Biochemist: A phenylalanine sits in a loop of this target, with hydrophobic strand residues nearby. The protein is a putative restriction endonuclease domain-containing protein from Cytophagales, possibly just one domain of it, and its partner is a 63-residue helical minibinder.

Target sequence: MTAFTEQIDAEAEYLLERGKPMPSKNHSKLESRLARLLGNDYEEKYDIYVELSLELNTGRATPDLCLFTPEVSDWLEDEIRVKNAPLGVIEIVSPKQSTQELVDKLDLYFGAGVLSCWIVIPTFKMINIFHTKHDYKTFMNGELLDEKLGIRLNLEEVFK

Starting binder sequence: MDEEELEEFEEEVKEKFVEIVRRGYSEENIRAYARRIAEIDDAEKKLEIMMFLIRLLELLRQR

Folding the sequences together gives this model.
């Protein structure tokens, strides 16, 4: 086993575990902003997580944000790989991702019972809300509405 | 966007690739392409064209 082969294995393990590249400045800022905007209005309806590692029956994923039915926290007992499917997931797209990676994520999430998957495109100031792989709506201005989750957001506040 | 409009849009994006790289980009141009992408009904094709343009714009930023 050469050092080159060991380096490749480590890089593959890193990407396999996360399924995405490291976040950029804009990705990080938008992730934080979405968590705040959703928390402001929906923290009573949803527990909102950032970077939560999931082990779904369809595979492993770490969405940028995800939404669950609220639970009382037990701060003495923790989980690293959550097996329950969230109600919604939010993915902020990186230029380094491929089309096939995004399609595979849609299959992974919807196959596990996720209701909504948001594909957020910072470059275009655009959010695509998928309710199935083939049923989606695109938002670029004004008020975003996810009818399955009952969430409304102002896109100008998201991308300011 | 119907299939004929989509094929024309794909060819436009491919033909203008060199020109887009040479001229750089502006928010107005990016938003214009985004509006056309929003009209694509086929989810996989939409993602394909989106990711192509996002990578093109990343190349411009790195120059």
């Amino acid at each position: 086993m050469t050092a080159f082969t060991e380096q490749i294995d480590a890089e593959a393990e890193y990407l396999l575990e996360r399924g995405k590249p490291m976040p950029s400045k804009n990705h990080s800022k938008l992730e934080s902003r979405l968590a705040r905007l959703l928390g402001n209005d929906y923290e009573e309806k949803y527990d909102i997580y950032v970077e939560l590692s999931l082990e779904l029956n369809t595979g492993r994923a770490t969405p940028d944000l995800c939404l669950f039915t609220p639970e009382v926290s037990d701060w003495l007992e923790d989980e690293i790989r959550v097996k329950n499917a969230p109600l919604g997931v939010i993915e902020i797209v990186s230029p380094k991702q491929s089309t096939q990676e995004l399609v595979d994520k849609l299959d992974l999430y919807f196959g596990a019972g996720v209701l909504s998957c948001w594909i957020v495109i910072p470059t275009f100031k655009m959010i695509n809300i998928f309710h199935t792989k083939h049923d989606y709506k695109t938002f670029m201005n004004g008020e975003l509405l996810d009818e399955k989750l009952g969430i409304r957001l102002n896109l100008e506040e998201v991308f300011k | 966007m119907d299939e004929e409009e989509l094929e024309e849009f794909e060819e436009e994006v491919k033909e203008k690739f060199v020109e887009i790289v040479r001229r750089g980009y502006s928010e107005e141009n990016i938003r214009a392409y985004a509006r056309r992408i929003a009209e694509i009904d086929d989810a996989e094709k939409k993602l394909e064209i989106m990711m192509f343009l996002i990578r093109l714009l990343e190349l411009l930023r790195q120059r």

How does the binder meet it?

Structural biologist: Its second and third helices surround that phenylalanine, target Phe124, while the loop between them hydrogen-bonds to target Tyr136. All structures and changes in binding here are computed, not measured.

Biochemist: The first trial changes binder Ile54Leu and Glu58Leu. True or false: binding changes very little from the start.

Structural biologist: True, as predicted. In the third helix, Leu54 keeps the isoleucine's contacts with target Pro95, Ile121 and Phe124 and adds Thr123. Leu58 still lies against Pro95 and also reaches Lys96. The extra contacts bring no evident benefit, so the starting sequence remains the working design.

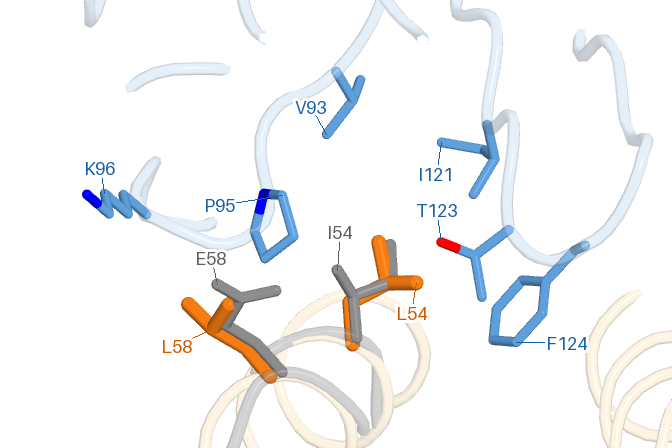
Ile54Leu and Glu58Leu near target Pro95, Lys96, Ile121 and Phe124, with old side chains gray, new ones orange and target residues blue. Dashes in these pictures mark polar contacts in a single prediction; some don't hold up in repeat predictions, and the text doesn't count them.

Biochemist: Would Ala34Pro with Leu47Val count as affinity maturation?

Structural biologist: No, predicted affinity erodes sharply. Binder Ala34 rests against target Phe124 and Met140, and Leu47 against Leu102, but the variant cannot be placed reliably. Proline may disrupt the second helix, and valine may fall short of Leu102. Either could be responsible, and neither is kept.

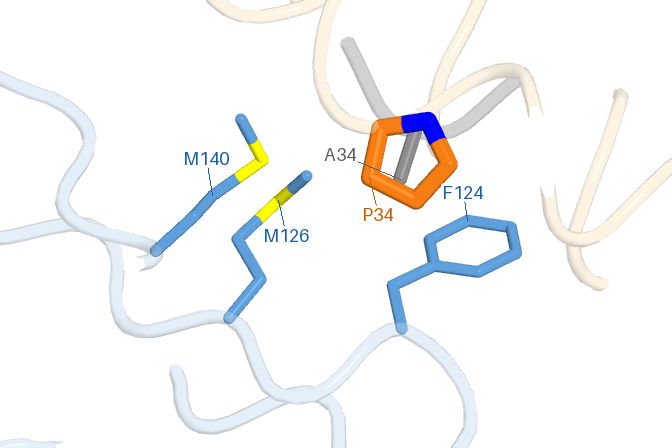
Ala34Pro beside target Phe124, Met126 and Met140.

Biochemist: I'm worried Glu27Gln might wreck binding. Should I be?

Structural biologist: No, it seems to leave predicted binding alone. Binder Glu27, in the second helix, forms a salt bridge with target Lys125. Neutral glutamine trades that for a hydrogen bond to the Thr123 backbone, so the charge looks dispensable. With no gain, Glu27 stays.

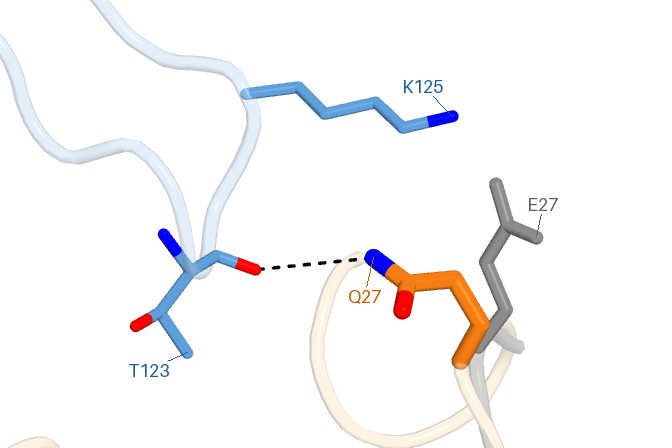
Glu27Gln with target Thr123 and Lys125.

Biochemist: True or false: Glu27Asn with Ala34Ile makes little difference to the working design.

Structural biologist: False; computed binding deteriorates, and the binder's position becomes uncertain. Asparagine cannot form the salt bridge to target Lys125, and branched isoleucine may crowd Phe124 and Met140 where alanine fits. The previous trial makes me suspect crowding, but the changes aren't separated. Both are dropped.

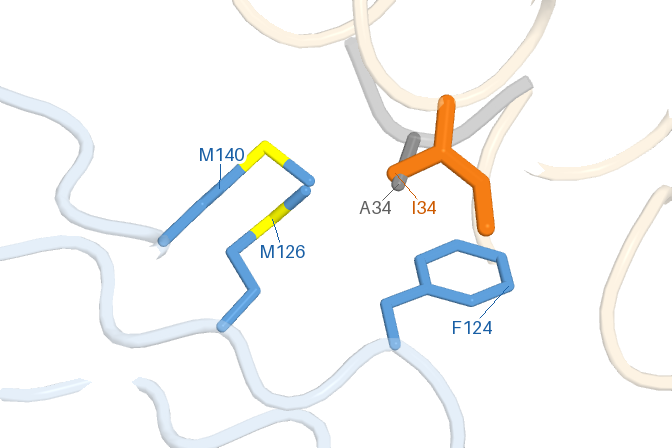
Ala34Ile next to target Phe124, Met126 and Met140.

Biochemist: Would Glu27Gln together with Glu58Tyr mature affinity?

Structural biologist: No, modelled affinity stays flat. This time Gln27 only grazes target Lys125, while Tyr58 leans on Pro95 as the glutamate does. Aromatic rings often stack well on proline, but no advantage shows here, and the working design stands.

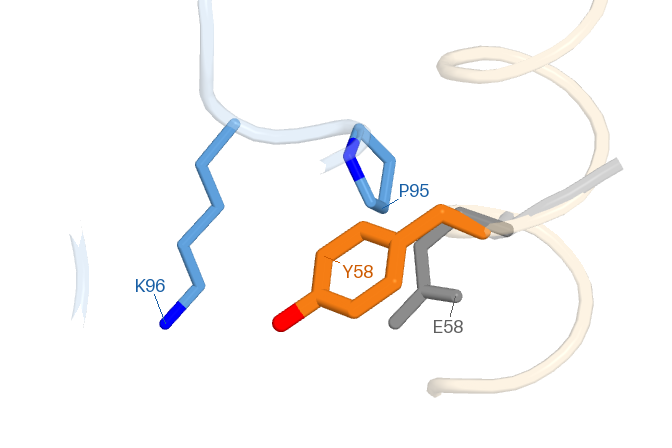
Glu58Tyr near target Pro95 and Lys96.

Biochemist: Should I fear for binding with Glu44Gly and Leu53Asn?

Structural biologist: Yes, it is predicted to worsen. Both sit in the third helix, where Glu44 skims target Thr99 and Val103, and Leu53 helps cover Phe124. The variant has no dependable placement. Glycine could loosen the helix, and polar asparagine is a poor substitute for leucine against an aromatic ring. The pair is set aside.

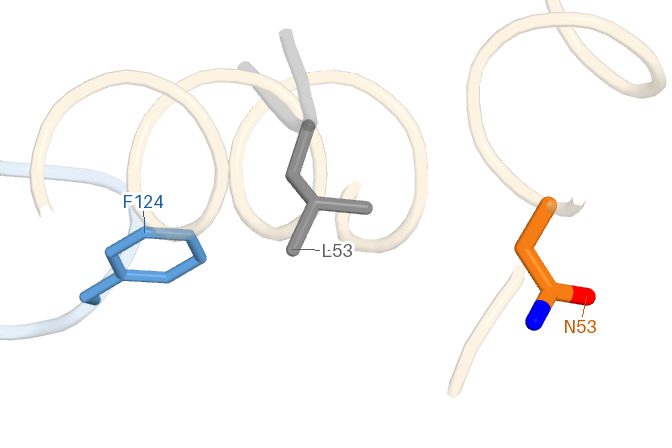
Leu53Asn beside target Phe124, with the variant laid onto the earlier design's pose.

Biochemist: True or false: Arg31Tyr with Met51Ser hardly affects binding.

Structural biologist: False; the prediction is weaker binding, with no trustworthy arrangement of the complex. Binder Arg31 hydrogen-bonds to target Asn141 and the backbone of Phe124, Lys125 and Met140, a network tyrosine is unlikely to reproduce. Met51 lies against Val93, Gln97 and Leu102, where little serine might leave a gap. I can't divide the blame, and neither goes forward.

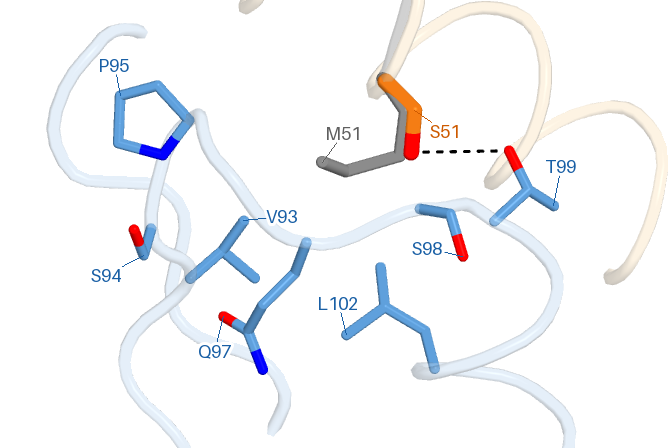
Met51Ser among target Val93, Pro95, Gln97 and Leu102.

Biochemist: Is Arg31Leu with Ala34Gly an affinity-maturing combination?

Structural biologist: Yes, predicted affinity rises. Leu31 gives up the arginine's hydrogen bonds and nestles against target Phe124 and Lys125. Gly34 only brushes Phe124, Met126 and Met140, and binder Lys46 gains a hydrogen bond to Tyr136. Perhaps nonpolar packing, with extra room at position 34, lets the helix seat better. The credit belongs to the pair, and both enter the working design.

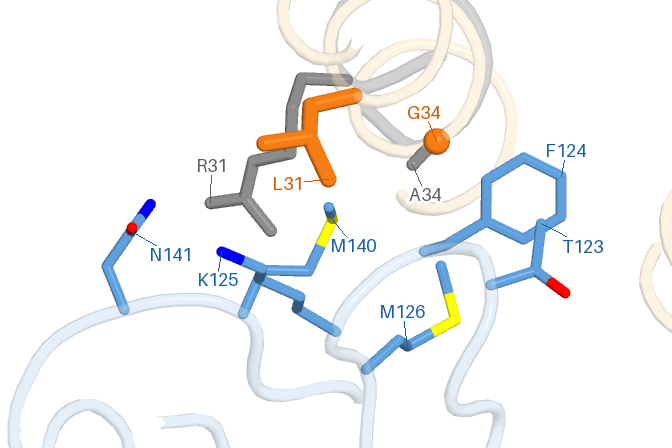
Arg31Leu and Ala34Gly around target Phe124, Lys125, Met126, Met140 and Asn141.

Biochemist: After a proline like the one at 34, should Ala43Pro worry me?

Structural biologist: No, modelled binding holds steady. Proline touches target Phe130 and Tyr136 just as alanine does. Position 43 is near the start of the third helix, where proline is generally tolerated because the first turn doesn't need its backbone NH groups for helical hydrogen bonds. This trial leaves the working design unchanged.

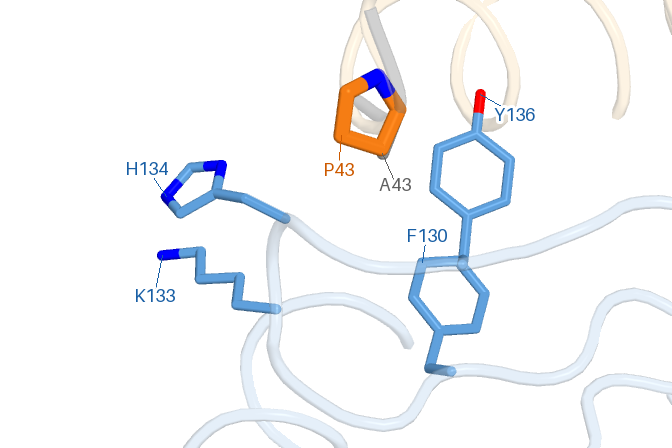
Ala43Pro near target Phe130, Lys133, His134 and Tyr136.

Biochemist: True or false: Ala43Pro combined with Met50Thr changes binding very little.

Structural biologist: False; predicted binding improves. Pro43 keeps the same aromatic neighbours. Shorter Thr50 retains the methionine's contacts with target Ile121 and Phe124 but lets go of Met126, which binder Ile37 now reaches. Binder Ala38 loses touch with Thr138. Since Ala43Pro alone is neutral, Met50Thr probably drives the gain by allowing repacking, though it may need the proline. Both are carried forward.

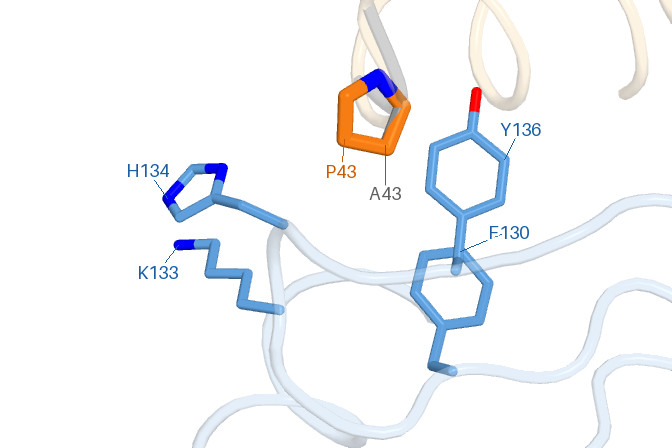
Ala43Pro with target Phe130 and Tyr136.

Biochemist: Would Ile30Thr with Leu47Tyr mature affinity?

Structural biologist: No, computed affinity erodes. Thr30 stays on target Phe124 and adds Thr123. Tyr47 extends beyond the leucine's partner, Leu102, to Ile119, Ile121 and Phe130, with hydrogen bonds to Asn128 and, through backbone, Thr99. Other contacts form too, but binder Ile37 loses Met126, Met51 loses Gln97 and Ile54 loses Phe124. The big ring may displace good packing, or threonine may be too polar beside Phe124. Neither is kept.

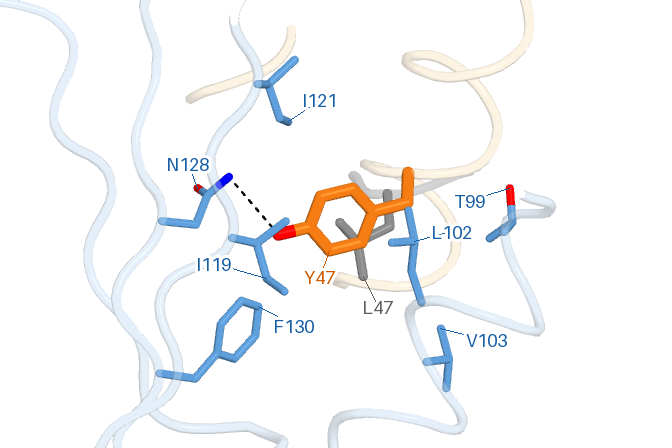
Leu47Tyr among target Leu102, Ile119, Ile121, Asn128 and Phe130.

Biochemist: Could Glu27Gln wreck binding in the current working design?

Structural biologist: It seems not; the prediction is about the same. The salt bridge to target Lys125 gives way to a glancing contact, again suggesting that this charge pair contributes little. Glu27 remains.

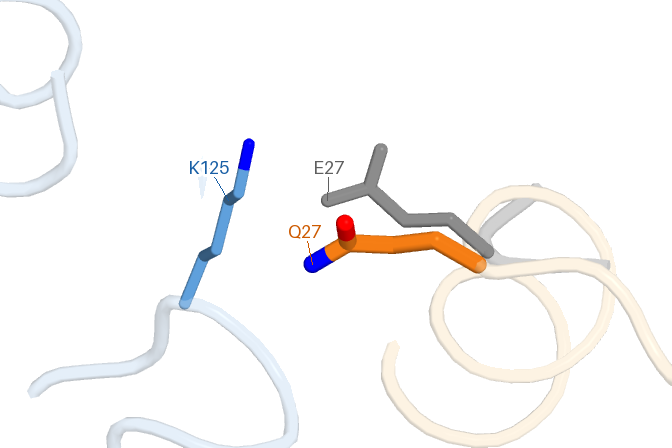
Glu27Gln beside target Lys125.

Biochemist: True or false: Arg35Glu leaves binding much as it is.

Structural biologist: False; modelled binding deteriorates severely, and the binder has no convincing placement. Arg35, in the second helix, lies against target Met140. Glutamate shortens the side chain and reverses its charge, either of which might matter. The arginine stays.

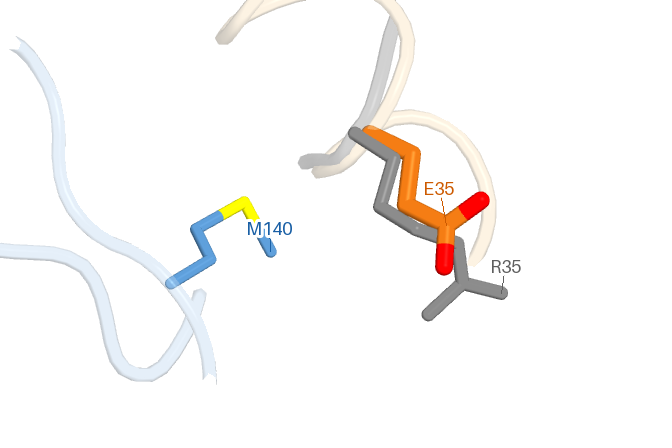
Arg35Glu next to target Met140.

Biochemist: Would Asp41Pro be considered an affinity-maturing change?

Structural biologist: Yes, it is predicted to mature affinity. This binder loop residue keeps its backbone hydrogen bond to target Tyr136, and the only contact change is that binder Ile54 leaves Phe124. That doesn't explain the gain. Proline may stiffen the loop in a shape suited to binding, and it joins the working design.

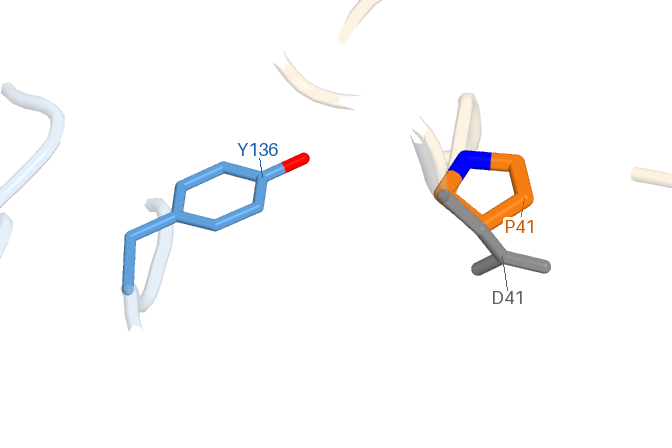
Asp41Pro beside target Tyr136.

Biochemist: With Pro41 in place, should I worry about Arg35Glu?

Structural biologist: Yes, binding is again predicted to be far worse. Glu35 still touches target Met140, but the second helix rearranges its contacts: Glu27 and Leu31 lose Lys125, Ile30 loses Phe124, and Leu31 picks up Thr123. I infer that arginine helps position this helix, so it is retained.

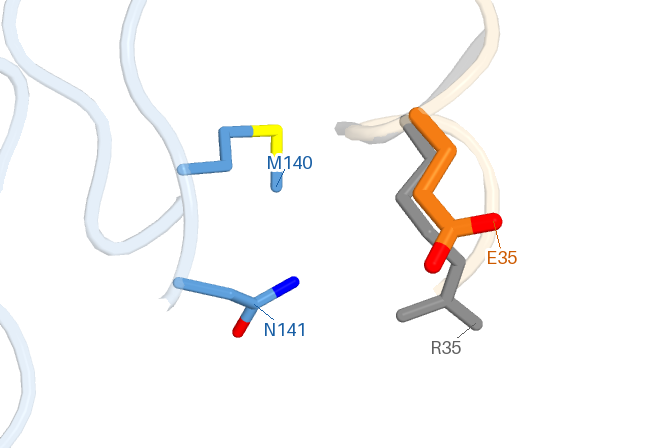
Arg35Glu with target Met140 and Asn141.

Biochemist: True or false: Glu44Asp has little effect on binding.

Structural biologist: False; computed binding falls steeply. Glu44 rests on target Val103 in the working design, whereas aspartate, one methylene shorter, merely grazes His134. Binder Pro41 loses its hydrogen bond to Tyr136 and Pro43 leaves Phe130, despite new contacts from Ala38, Met51 and Ile54. The charge is the same, so reach or glutamate's greater helix preference probably matters. Glu44 stays.

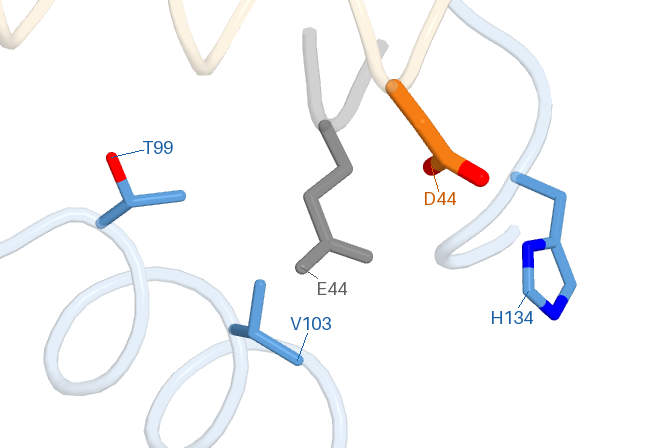
Glu44Asp near target Thr99, Val103 and His134.

Biochemist: Would Arg35Val with Ile40Ala mature affinity?

Structural biologist: No, predicted affinity drops a long way, and the binder's placement is unreliable. Valine lacks the arginine's reach along target Met140. Ile40 hydrogen-bonds to Tyr136 through its backbone, which alanine could also do, though the larger side chain may support the loop. The result fits a need for Arg35 without isolating it, and both changes are discarded.

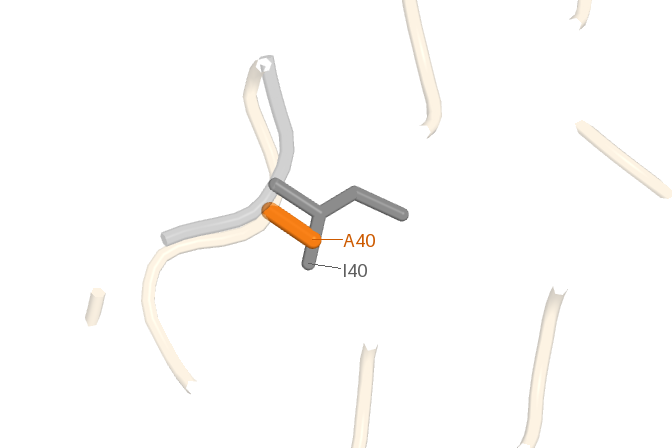
Ile40Ala, with no target residue close enough to be drawn.

Biochemist: I'm worried Glu58Leu on its own might wreck binding. Should I be?

Structural biologist: Yes, it is predicted to be much worse. Glu58 lies against target Pro95, while leucine only skims Pro95 and Lys96, and binder Arg55 gains a hydrogen bond to the Gln97 backbone. Those small shifts hardly explain such a loss. The same change is tolerated alongside Ile54Leu in the starting design, so its effect seems to depend on context. Glu58 is kept.

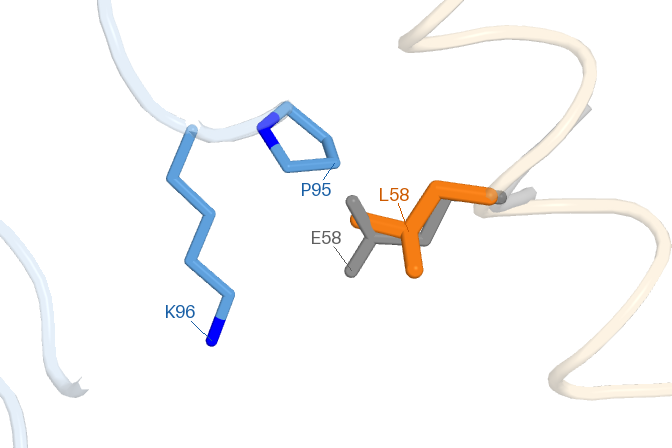
Glu58Leu near target Pro95 and Lys96.

Biochemist: Which design comes out best overall?

Structural biologist: The one carrying Arg31Leu, Ala34Gly, Asp41Pro, Ala43Pro and Met50Thr. It is predicted to bind far better than the start, with a confidently modelled interface.

Final binder sequence: MDEEELEEFEEEVKEKFVEIVRRGYSEENILAYGRRIAEIPDPEKKLEITMFLIRLLELLRQR

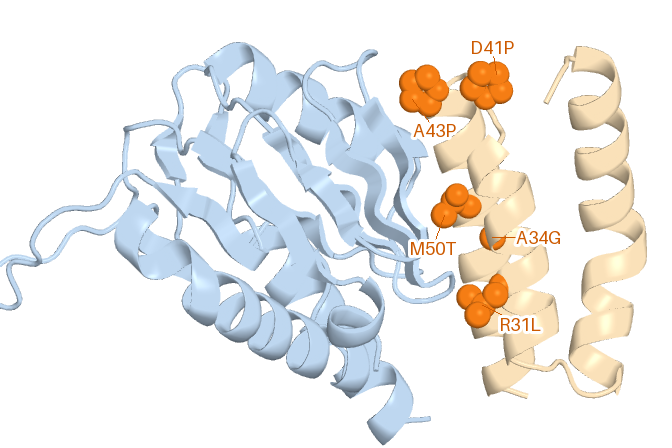
The whole final complex, with the target pale blue, the binder pale orange and side chains that differ from the start as orange spheres.

Biochemist: So what does this target want from a binder?

Structural biologist: The predictions favor a snug, mostly nonpolar collar around target Phe124, made by binder Ile30, Leu31, Ile37, Thr50 and Leu53, with a small residue at 34. Next to it, hydrophobic Leu47, Met51 and Ile54 cover the target patch that includes Val93, Pro95 and Leu102. They also favor a proline-containing loop whose backbone at 40 and 41 hydrogen-bonds to target Tyr136, supported by Pro43 against Phe130 and Tyr136, and by Lys46 bonding to Tyr136 and Thr138.

At the edges, they favor long side chains: Arg35 on target Met140, Glu44 on Val103 and, in this design, Glu58 on Pro95. Position 27 accepts glutamate or glutamine. The clearest changes to avoid are charge reversal at 35, shortening at 44 and leucine at 58 in the final background. Paired changes also caution against proline or bulk at 34, a large ring at 47 and small polar residues at 51 or 53. Throughout, the predictions reward a good fit more reliably than added contacts.